The target is DNA replication initiation control protein YabA from Lactobacillaceae.

Target sequence: MAQKDEFQKFDQLVQQSQDLSKKLQEMKDSISALLIENAELKIENENLRNRLDADTTNSKKTNVTNAHQNLVKLYNKGYHICRPMYGAHRNEAEGCAFCLGILNDTDNKSKAN

Starting binder sequence: SEPPPDYVVFIYVRILADAAERGDEAEYEEFREDLVAFIKENDPKAYRYYLKNGFEAFLARALREDEEWQRRQ

Here is the predicted structure of the unmutated complex.
């Protein structure tokens, strides 16, 4: 009698866990949709701001500086950024002439227009 | 003139693949966050794809594009 009641209680807990998992997935999907909507609104907002600033902004491109900053960051963390070896860890203590060439070339063209 | 945003992404995905192979969860999470921040600022189409499809799908797509890029070089 008591063992049968405990077994049925265990089955009920398993079902409750499954129901909770389903609710969590639904919440995840709802949060995902809100994040996408937020991102789309931010993109639209940036596009509107760029149109308002187009007449006053003379060839400024913040995207160029962000790409360069990321390349410098990756190189300083010990990774190759050159075309032959990009993504591979630099195992030498020395710098890589190919990577440094790219960083210097990108630096010279950060204000391209 | 400037390296395209895809190039920076290719570097990140190779670093992420290596960190995953080595089981370095802290390094993986650090570079995942950096990559997401980069595409948010510099590649709105990639960022939208990431938000809609998840990071694993984005990573798999970027790895395929990296391999295609290498073959064309």
């Amino acid at each position: 009698m008591a063992q049968k009641d405990e077994f049925q209680k265990f089955d009920q807990l398993v079902q409750q866990s499954q129901d909770l998992s389903k609710k969590l997935q639904e919440m995840k999907d709802s949060i995902s949709a809100l994040l996408i909507e937020n991102a789309e609104l931010k993109i639209e907002n940036e596009n509107l701001r760029n149109r308002l600033d187009a007449d006053t902004t003379n060839s400024k491109k913040t995207n160029v500086t962000n790409a360069h900053q990321n390349l410098v960051k990756l190189y300083n963390k010990g990774y190759h950024i050159c075309r032959p070896m990009y993504g591979a860890h630099r195992n030498e203590a020395e710098g890589c002439a190919f990577c440094l060439g790219i960083l210097n070339d990108t630096d010279n063209k950060s204000k391209a227009n | 003139s400037e390296p395209p945003p895809d190039y920076v992404v290719f570097i990140y995905v190779r670093i992420l693949a290596d960190a995953a192979e080595r089981g370095d969860e802290a390094e993986y999470e650090e570079f995942r966050e950096d990559l997401v921040a980069f595409i948010k600022e510099n590649d709105p189409k990639a960022y939208r794809y990431y938000l809609k499809n998840g990071f694993e799908a984005f990573l798999a797509r970027a790895l395929r594009e990296d391999e295609e890029w290498q073959r064309r070089q």

All structures are computer models, and the effects on binding are predicted from them, not measured.

## Design 1: Glu27 and Pro44

The binder takes leucine in place of Glu27, which hydrogen-bonds to target Tyr79, and isoleucine in place of Pro44, which rests on target Ile43. The ranking is essentially unchanged, and neither mutation is kept. Ile44 extends to target Ala39 and Lys42 while Leu27 only grazes Tyr79, so a gain may offset a loss.

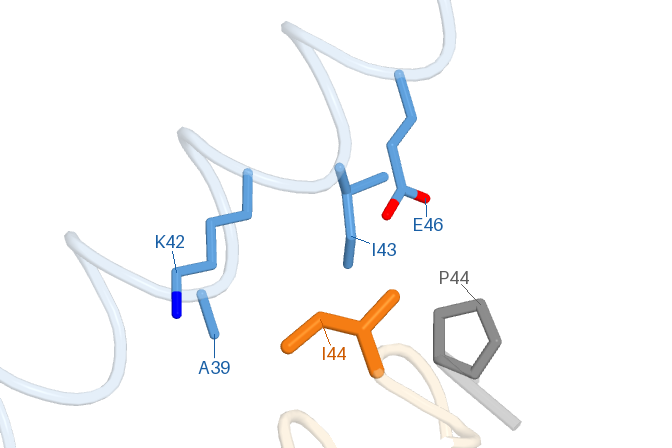
Isoleucine (orange) in place of binder Pro44 (gray), with target Ala39, Lys42 and Ile43 in blue. The close-ups each come from a single predicted structure, whose polar contacts are dashed; the text counts only contacts that most of the models share.

## Design 2: Ser1

Phenylalanine goes in place of binder Ser1, which just brushes target Lys109. The calculation has no preference, so serine stays. Phe1 meets target Arg83 and Ile102, and its backbone hydrogen-bonds to target Asp105, but a chain end may be too mobile to benefit.

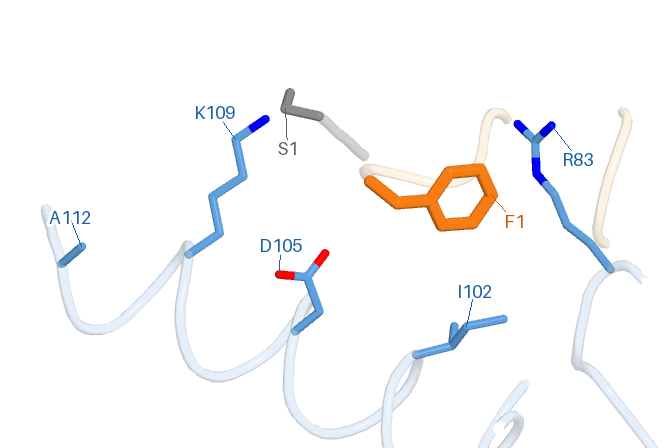
Phenylalanine in place of binder Ser1, with target Arg83, Ile102 and Asp105.

## Design 3: Ile11 and Glu30

The binder has tryptophan in place of Ile11, which nestles against target Leu74, Ile81 and Tyr86, and lysine in place of Glu30, which pairs with target Lys77. The design ranks worse and is dropped. The binder cannot be placed reliably, so there are no contacts to interpret. Crowding by tryptophan or repulsion between the lysines could be responsible.

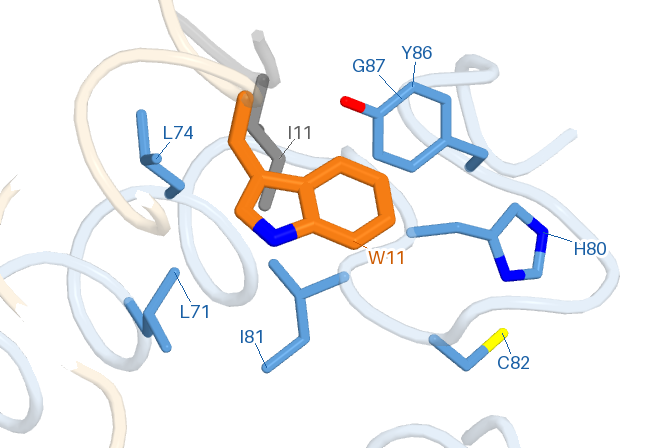
Tryptophan in place of binder Ile11, with target Leu74, Ile81 and Tyr86.

## Design 4: Glu30

Aspartate in place of binder Glu30 shortens the acid paired with target Lys77. It is equivalent by the score and is not adopted. The salt bridge survives, suggesting that either length serves, although binder Gln73 loses its hydrogen bond to target Arg83.

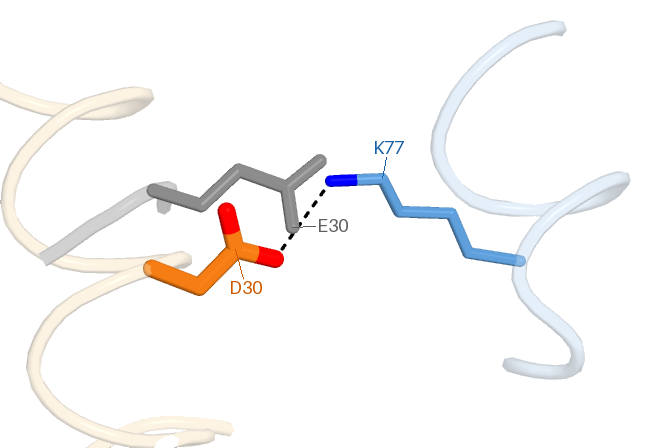
Aspartate in place of binder Glu30, with target Lys77.

## Design 5: Tyr7

Methionine goes in place of binder Tyr7, which lies against target Leu71, Ile81, Arg83 and Tyr86 and hydrogen-bonds to the target backbone at Ile81, Cys82 and Arg83. The design ranks level with the parent sequence, which stands. Met7 makes only glancing contact with that loop, and binder Pro44 picks up target Lys42. The contacts do not explain why losing so much costs so little.

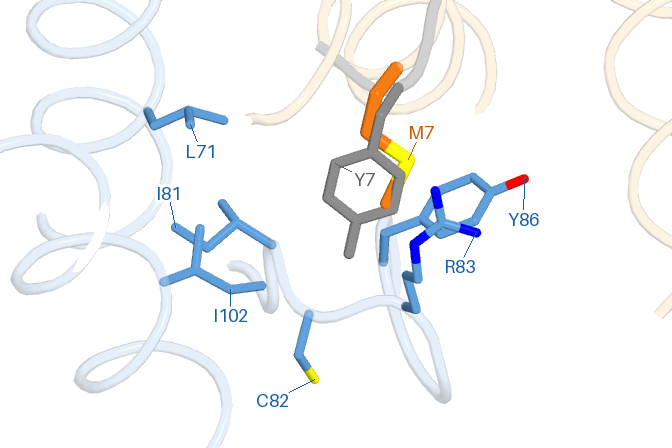
Methionine in place of binder Tyr7, with target Ile81, Cys82, Arg83 and Tyr86.

## Design 6: Asp34 and Lys52

The binder carries glutamate in place of both Asp34, which bridges to target Lys73 and Lys77, and Lys52, which leans on target Ile36. The pair is computed to be neutral and is set aside. Glu34 bridges only to Lys77, and Glu52 still meets Ile36, now joined by binder Arg48. Enough of the original chemistry probably remains.

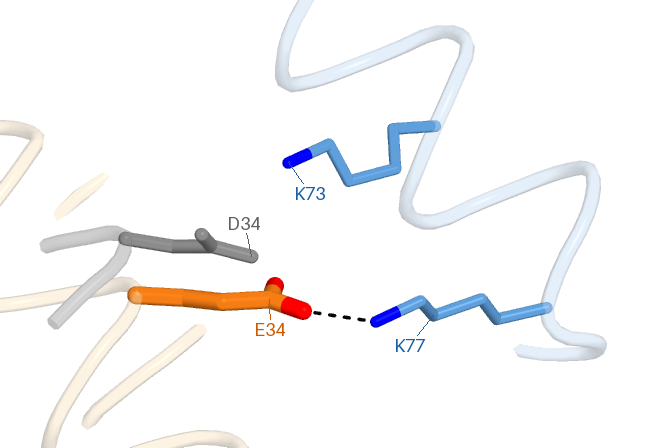
Glutamate in place of binder Asp34, with target Lys73 and Lys77.

## Design 7: Ser1 and Asp34

This design puts glycine in place of binder Ser1, near target Lys109, and asparagine in place of binder Asp34, the partner of target Lys73 and Lys77. The ranking hardly moves, and neither is retained. Gly1 has no lasting contact, and Asn34 merely skims Lys73. The lost salt bridges may be worth little, as is common where water competes for charges.

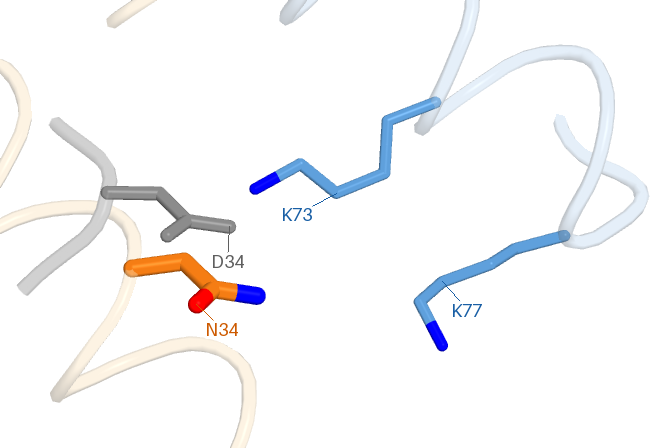
Asparagine in place of binder Asp34, with target Lys73 and Lys77.

## Design 8: Glu2

Aspartate stands in place of binder Glu2, a loop residue touching target Val64. The calculation is indifferent, so glutamate remains. Asp2 instead forms a salt bridge with target Lys109, apparently an even trade.

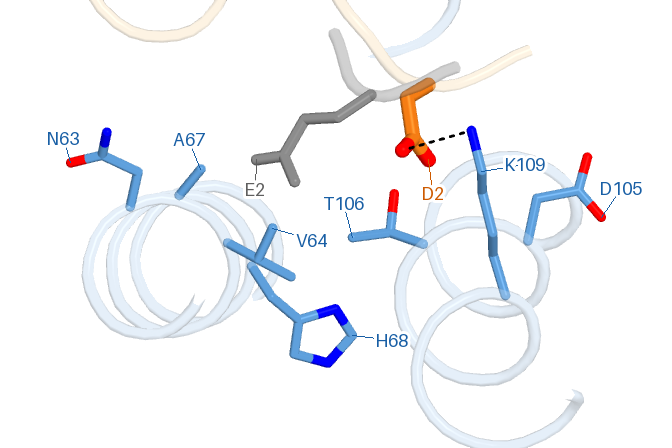
Aspartate in place of binder Glu2, with target Val64 and Lys109.

## Design 9: Tyr12

The mutation is lysine in place of binder Tyr12, which covers target Asn70 and Leu74 and hydrogen-bonds to the former. It roughly ties with the parent sequence and is not kept. Lys12 preserves the hydrogen bond and the Leu74 contact, so its long, polar-tipped chain may substitute for the ring, despite some contacts lost elsewhere.

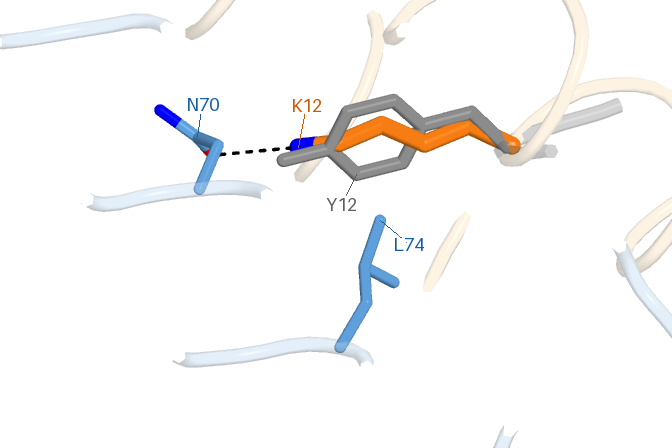
Lysine in place of binder Tyr12, with target Asn70 and Leu74.

## Design 10: Tyr12 and Leu51

The binder receives glutamate in place of Tyr12, over target Asn70 and Leu74, and phenylalanine in place of Leu51, against target Ile36. The combination is disfavored by the calculation and discarded. No dependable bound arrangement emerges. An acid beside Leu74 or a bulky ring beside Ile36 might be at fault, but their effects cannot be separated.

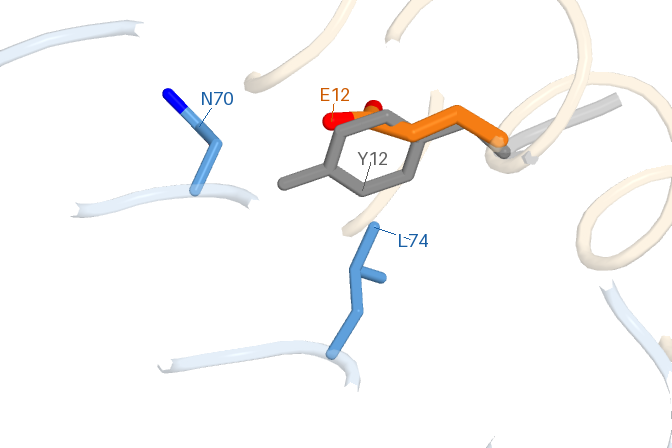
Glutamate in place of binder Tyr12, with target Asn70 and Leu74.

## Design 11: Glu2 and Tyr12

Aspartate in place of binder Glu2, next to target Val64, accompanies leucine in place of binder Tyr12, next to target Asn70 and Leu74. The result is comparable by the score, and the parent sequence continues. Asp2 finds no steady partner this time, Leu12 keeps only Leu74, and binder Arg48 gains a salt bridge to target Glu40. The hydrogen bond to Asn70 appears dispensable here.

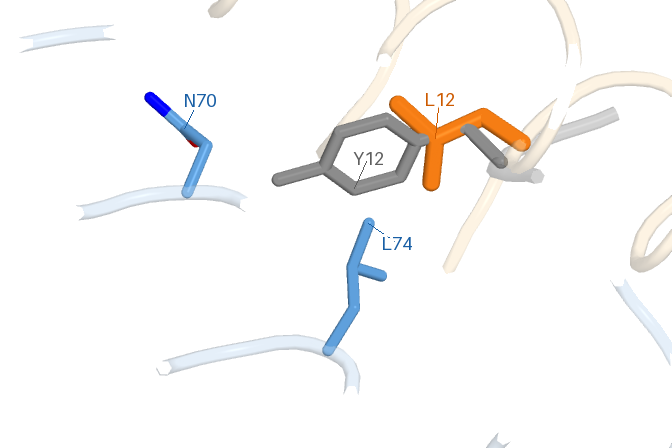
Leucine in place of binder Tyr12, with target Asn70 and Leu74.

## Design 12: Ile11 and Asp66

The binder has alanine in place of Ile11, which contacts target Leu74, Ile81 and Tyr86, and methionine in place of Asp66, which touches and hydrogen-bonds to that same tyrosine. Inferior by the score, the design is dropped. Its position on the target is uncertain. Alanine may underfill the hydrophobic patch, methionine may forfeit a useful hydrogen bond, or both.

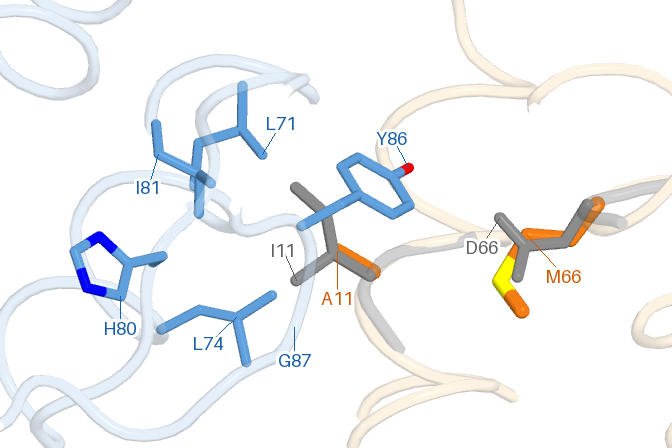
Alanine in place of binder Ile11 and methionine in place of binder Asp66, with target Leu74, Ile81 and Tyr86.

## Design 13: Glu2

Arginine in place of binder Glu2 reverses the charge beside target Val64. It ranks about the same and is not carried forward. Arg2 lies along target Lys60 and Val64, and the tolerance of either charge suggests that this position contributes little.

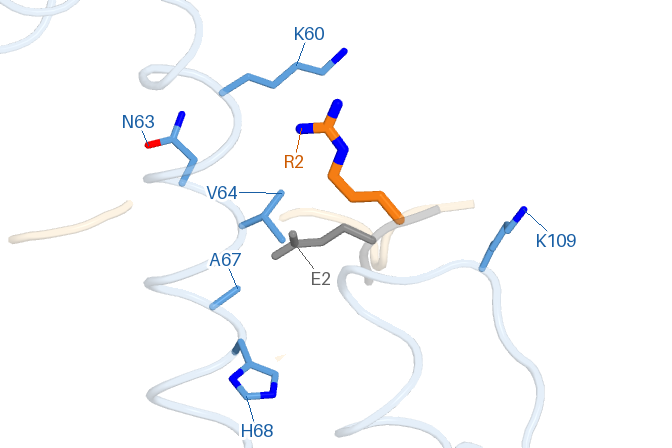
Arginine in place of binder Glu2, with target Lys60 and Val64.

## Design 14: Ile11

Valine in place of binder Ile11 trims the side chain facing target Leu74, Ile81 and Tyr86. This mutation is favored by the calculation and enters the parent sequence. Val11 contacts target Leu71, Ile81 and Tyr86, while binder Ile15 takes up Leu74. Binder Ser1 and Arg22 gain hydrogen bonds to target Asp105 and Tyr79, respectively, though binder Tyr7 and Arg14 lose some packing. A smaller, still branched side chain may let the first helix settle more comfortably.

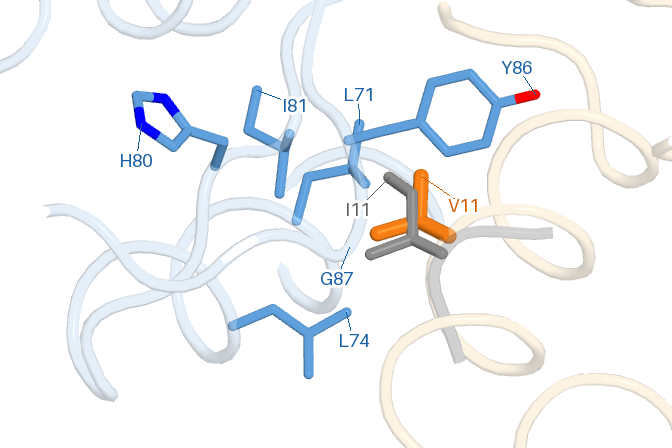
Valine in place of binder Ile11, with target Leu71, Leu74, Ile81 and Tyr86.

## Design 15: Tyr47

Isoleucine goes in place of binder Tyr47, which scarcely reaches target Ala39. The effect is computed to be neutral, and tyrosine stays. Ile47 only grazes target Ile43, so the position is probably too peripheral to matter much.

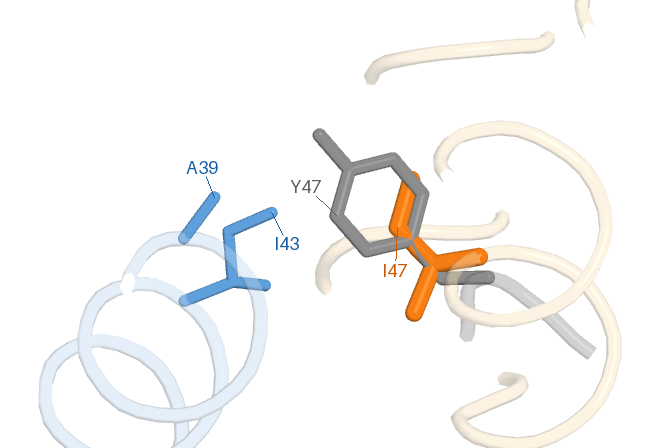
Isoleucine in place of binder Tyr47, with target Ala39 and Ile43.

## Design 16: Asp66

The binder takes isoleucine in place of Asp66, which sits against target Tyr86 and hydrogen-bonds to it. The mutation is computed to be unfavorable and is rejected. Ile66 hardly meets Tyr86, and binder Phe10 also loses that ring, among other shifts. The tyrosine's hydroxyl probably prefers a polar partner, a reading that also fits the methionine in design 12.

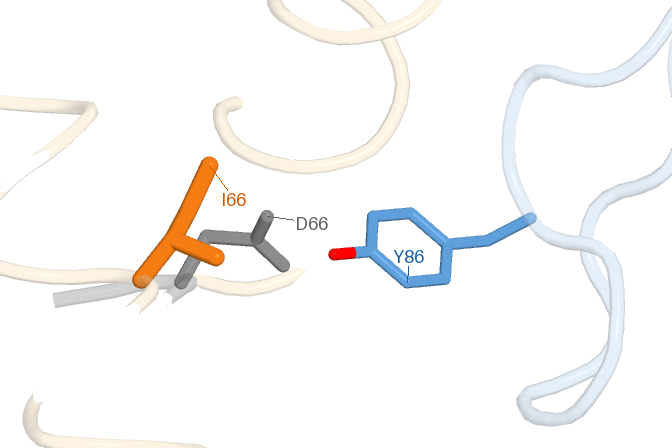
Isoleucine in place of binder Asp66, with target Tyr86.

## Design 17: Pro4 and Phe31

The binder carries leucine in place of Pro4, which has no persistent target contact, and methionine in place of Phe31, which lies against target Leu74, Lys77 and Tyr79. The design ranks better, and both mutations join the parent sequence. Leu4 reaches target Ala67, while Met31 retains only Tyr79. Amid other gains and losses, binder Val8 meets target Asn70 and binder Arg14 hydrogen-bonds to target Tyr86. Added hydrophobic contact or a more flexible side chain could help, but neither mutation is tested alone.

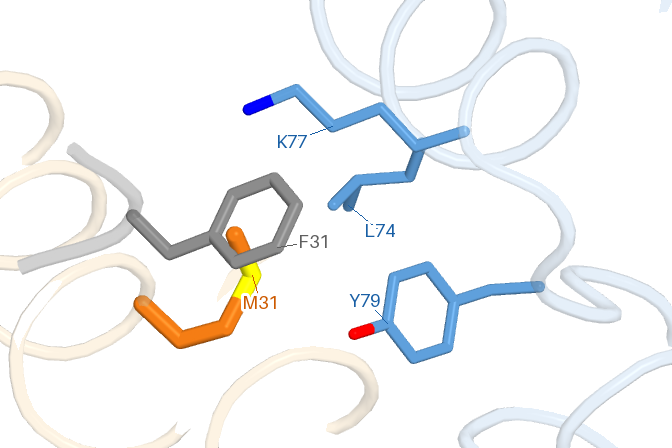
Methionine in place of binder Phe31, with target Leu74, Lys77 and Tyr79.

## Design 18: Pro5

Valine goes in place of binder Pro5, which lightly touches target Asn63 and Ala67. Superior by the score, this design becomes the parent sequence. Val5 settles against Asn63, binder Leu4 adds target His68 and Thr106, and binder Glu2 adds target Lys60. Removing proline's backbone constraint may let the start of the helix fit the target more closely.

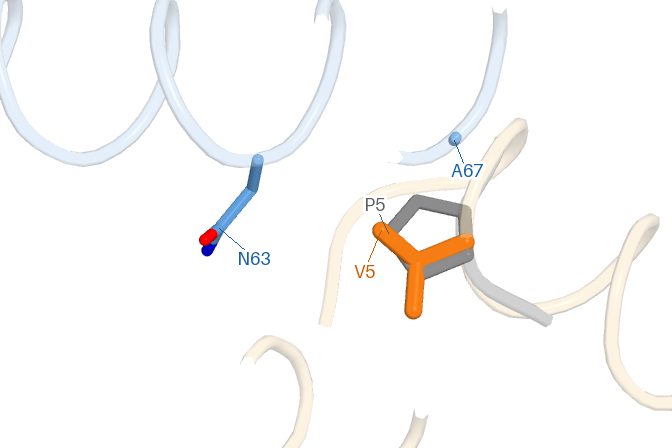
Valine in place of binder Pro5, with target Asn63 and Ala67.

## Design 19: Leu4

The mutation is tyrosine in place of binder Leu4, which fits among target Ala67, His68 and Thr106. The calculation disfavors it, so leucine stays. Tyr4 only brushes target Ala67, Thr106 and Lys109, and binder Glu2 loses target Lys60 and Val64. The ring is probably too large or rigid for this site.

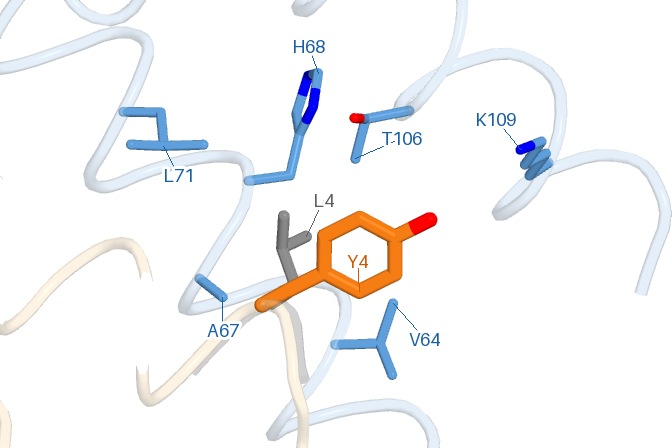
Tyrosine in place of binder Leu4, with target Ala67, His68 and Thr106.

## What the predictions favor

Design 18 is the best overall and ranks far better than the starting binder, with a confidently predicted interface. It has leucine in place of Pro4, valine in place of both Pro5 and Ile11, and methionine in place of Phe31.

Final binder sequence: SEPLVDYVVFVYVRILADAAERGDEAEYEEMREDLVAFIKENDPKAYRYYLKNGFEAFLARALREDEEWQRRQ

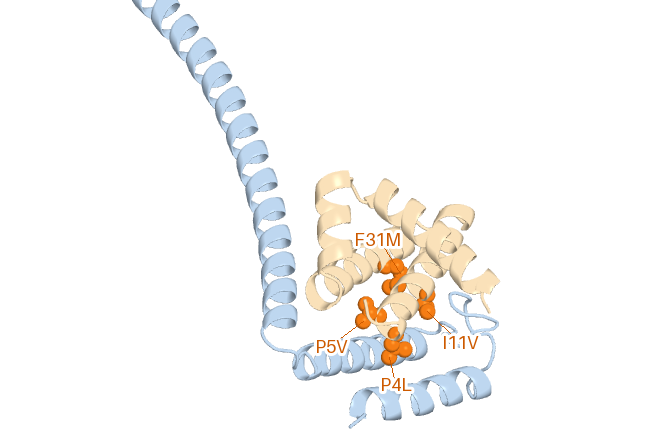
The final complex, with the target pale blue, the binder pale orange and the mutated side chains as orange spheres.

The predictions favor modestly sized aliphatic side chains along the binder's first helix. In the final model, binder Leu4 meets target Ala67, His68 and Thr106, binder Val5 meets target Asn63, and binder Val11 meets target Leu74 and Tyr86. Each valine is supported by a single mutation, whereas Leu4 and Met31 arrive together. Binder Val8 and Ile15 complete this face but are untested.

Target Tyr86 appears to want both hydrophobic cover and a polar partner. Binder Tyr7, Val11 and Trp69 lie against it, and binder Arg14, Asp66 and Gln70 hydrogen-bond to it. Among these polar partners, only Asp66 is tested, and the calculation prefers it to isoleucine. Binder Tyr7, for all its contacts, can give way to methionine without an evident penalty.

Binder acids at positions 30 and 34 complement target Lys77, with Asp34 also reaching target Lys73, although its charge seems optional. Binder positions 1, 2 and 47 are insensitive to the mutations tried, and position 12 accepts lysine or leucine, both of which keep contact with target Leu74.

The predictions argue most directly against tyrosine at binder position 4 and isoleucine at 66. Tryptophan or alanine at 11, lysine at 30, glutamate at 12, phenylalanine at 51 and methionine at 66 also warrant caution, though each is disfavored only as part of a pair.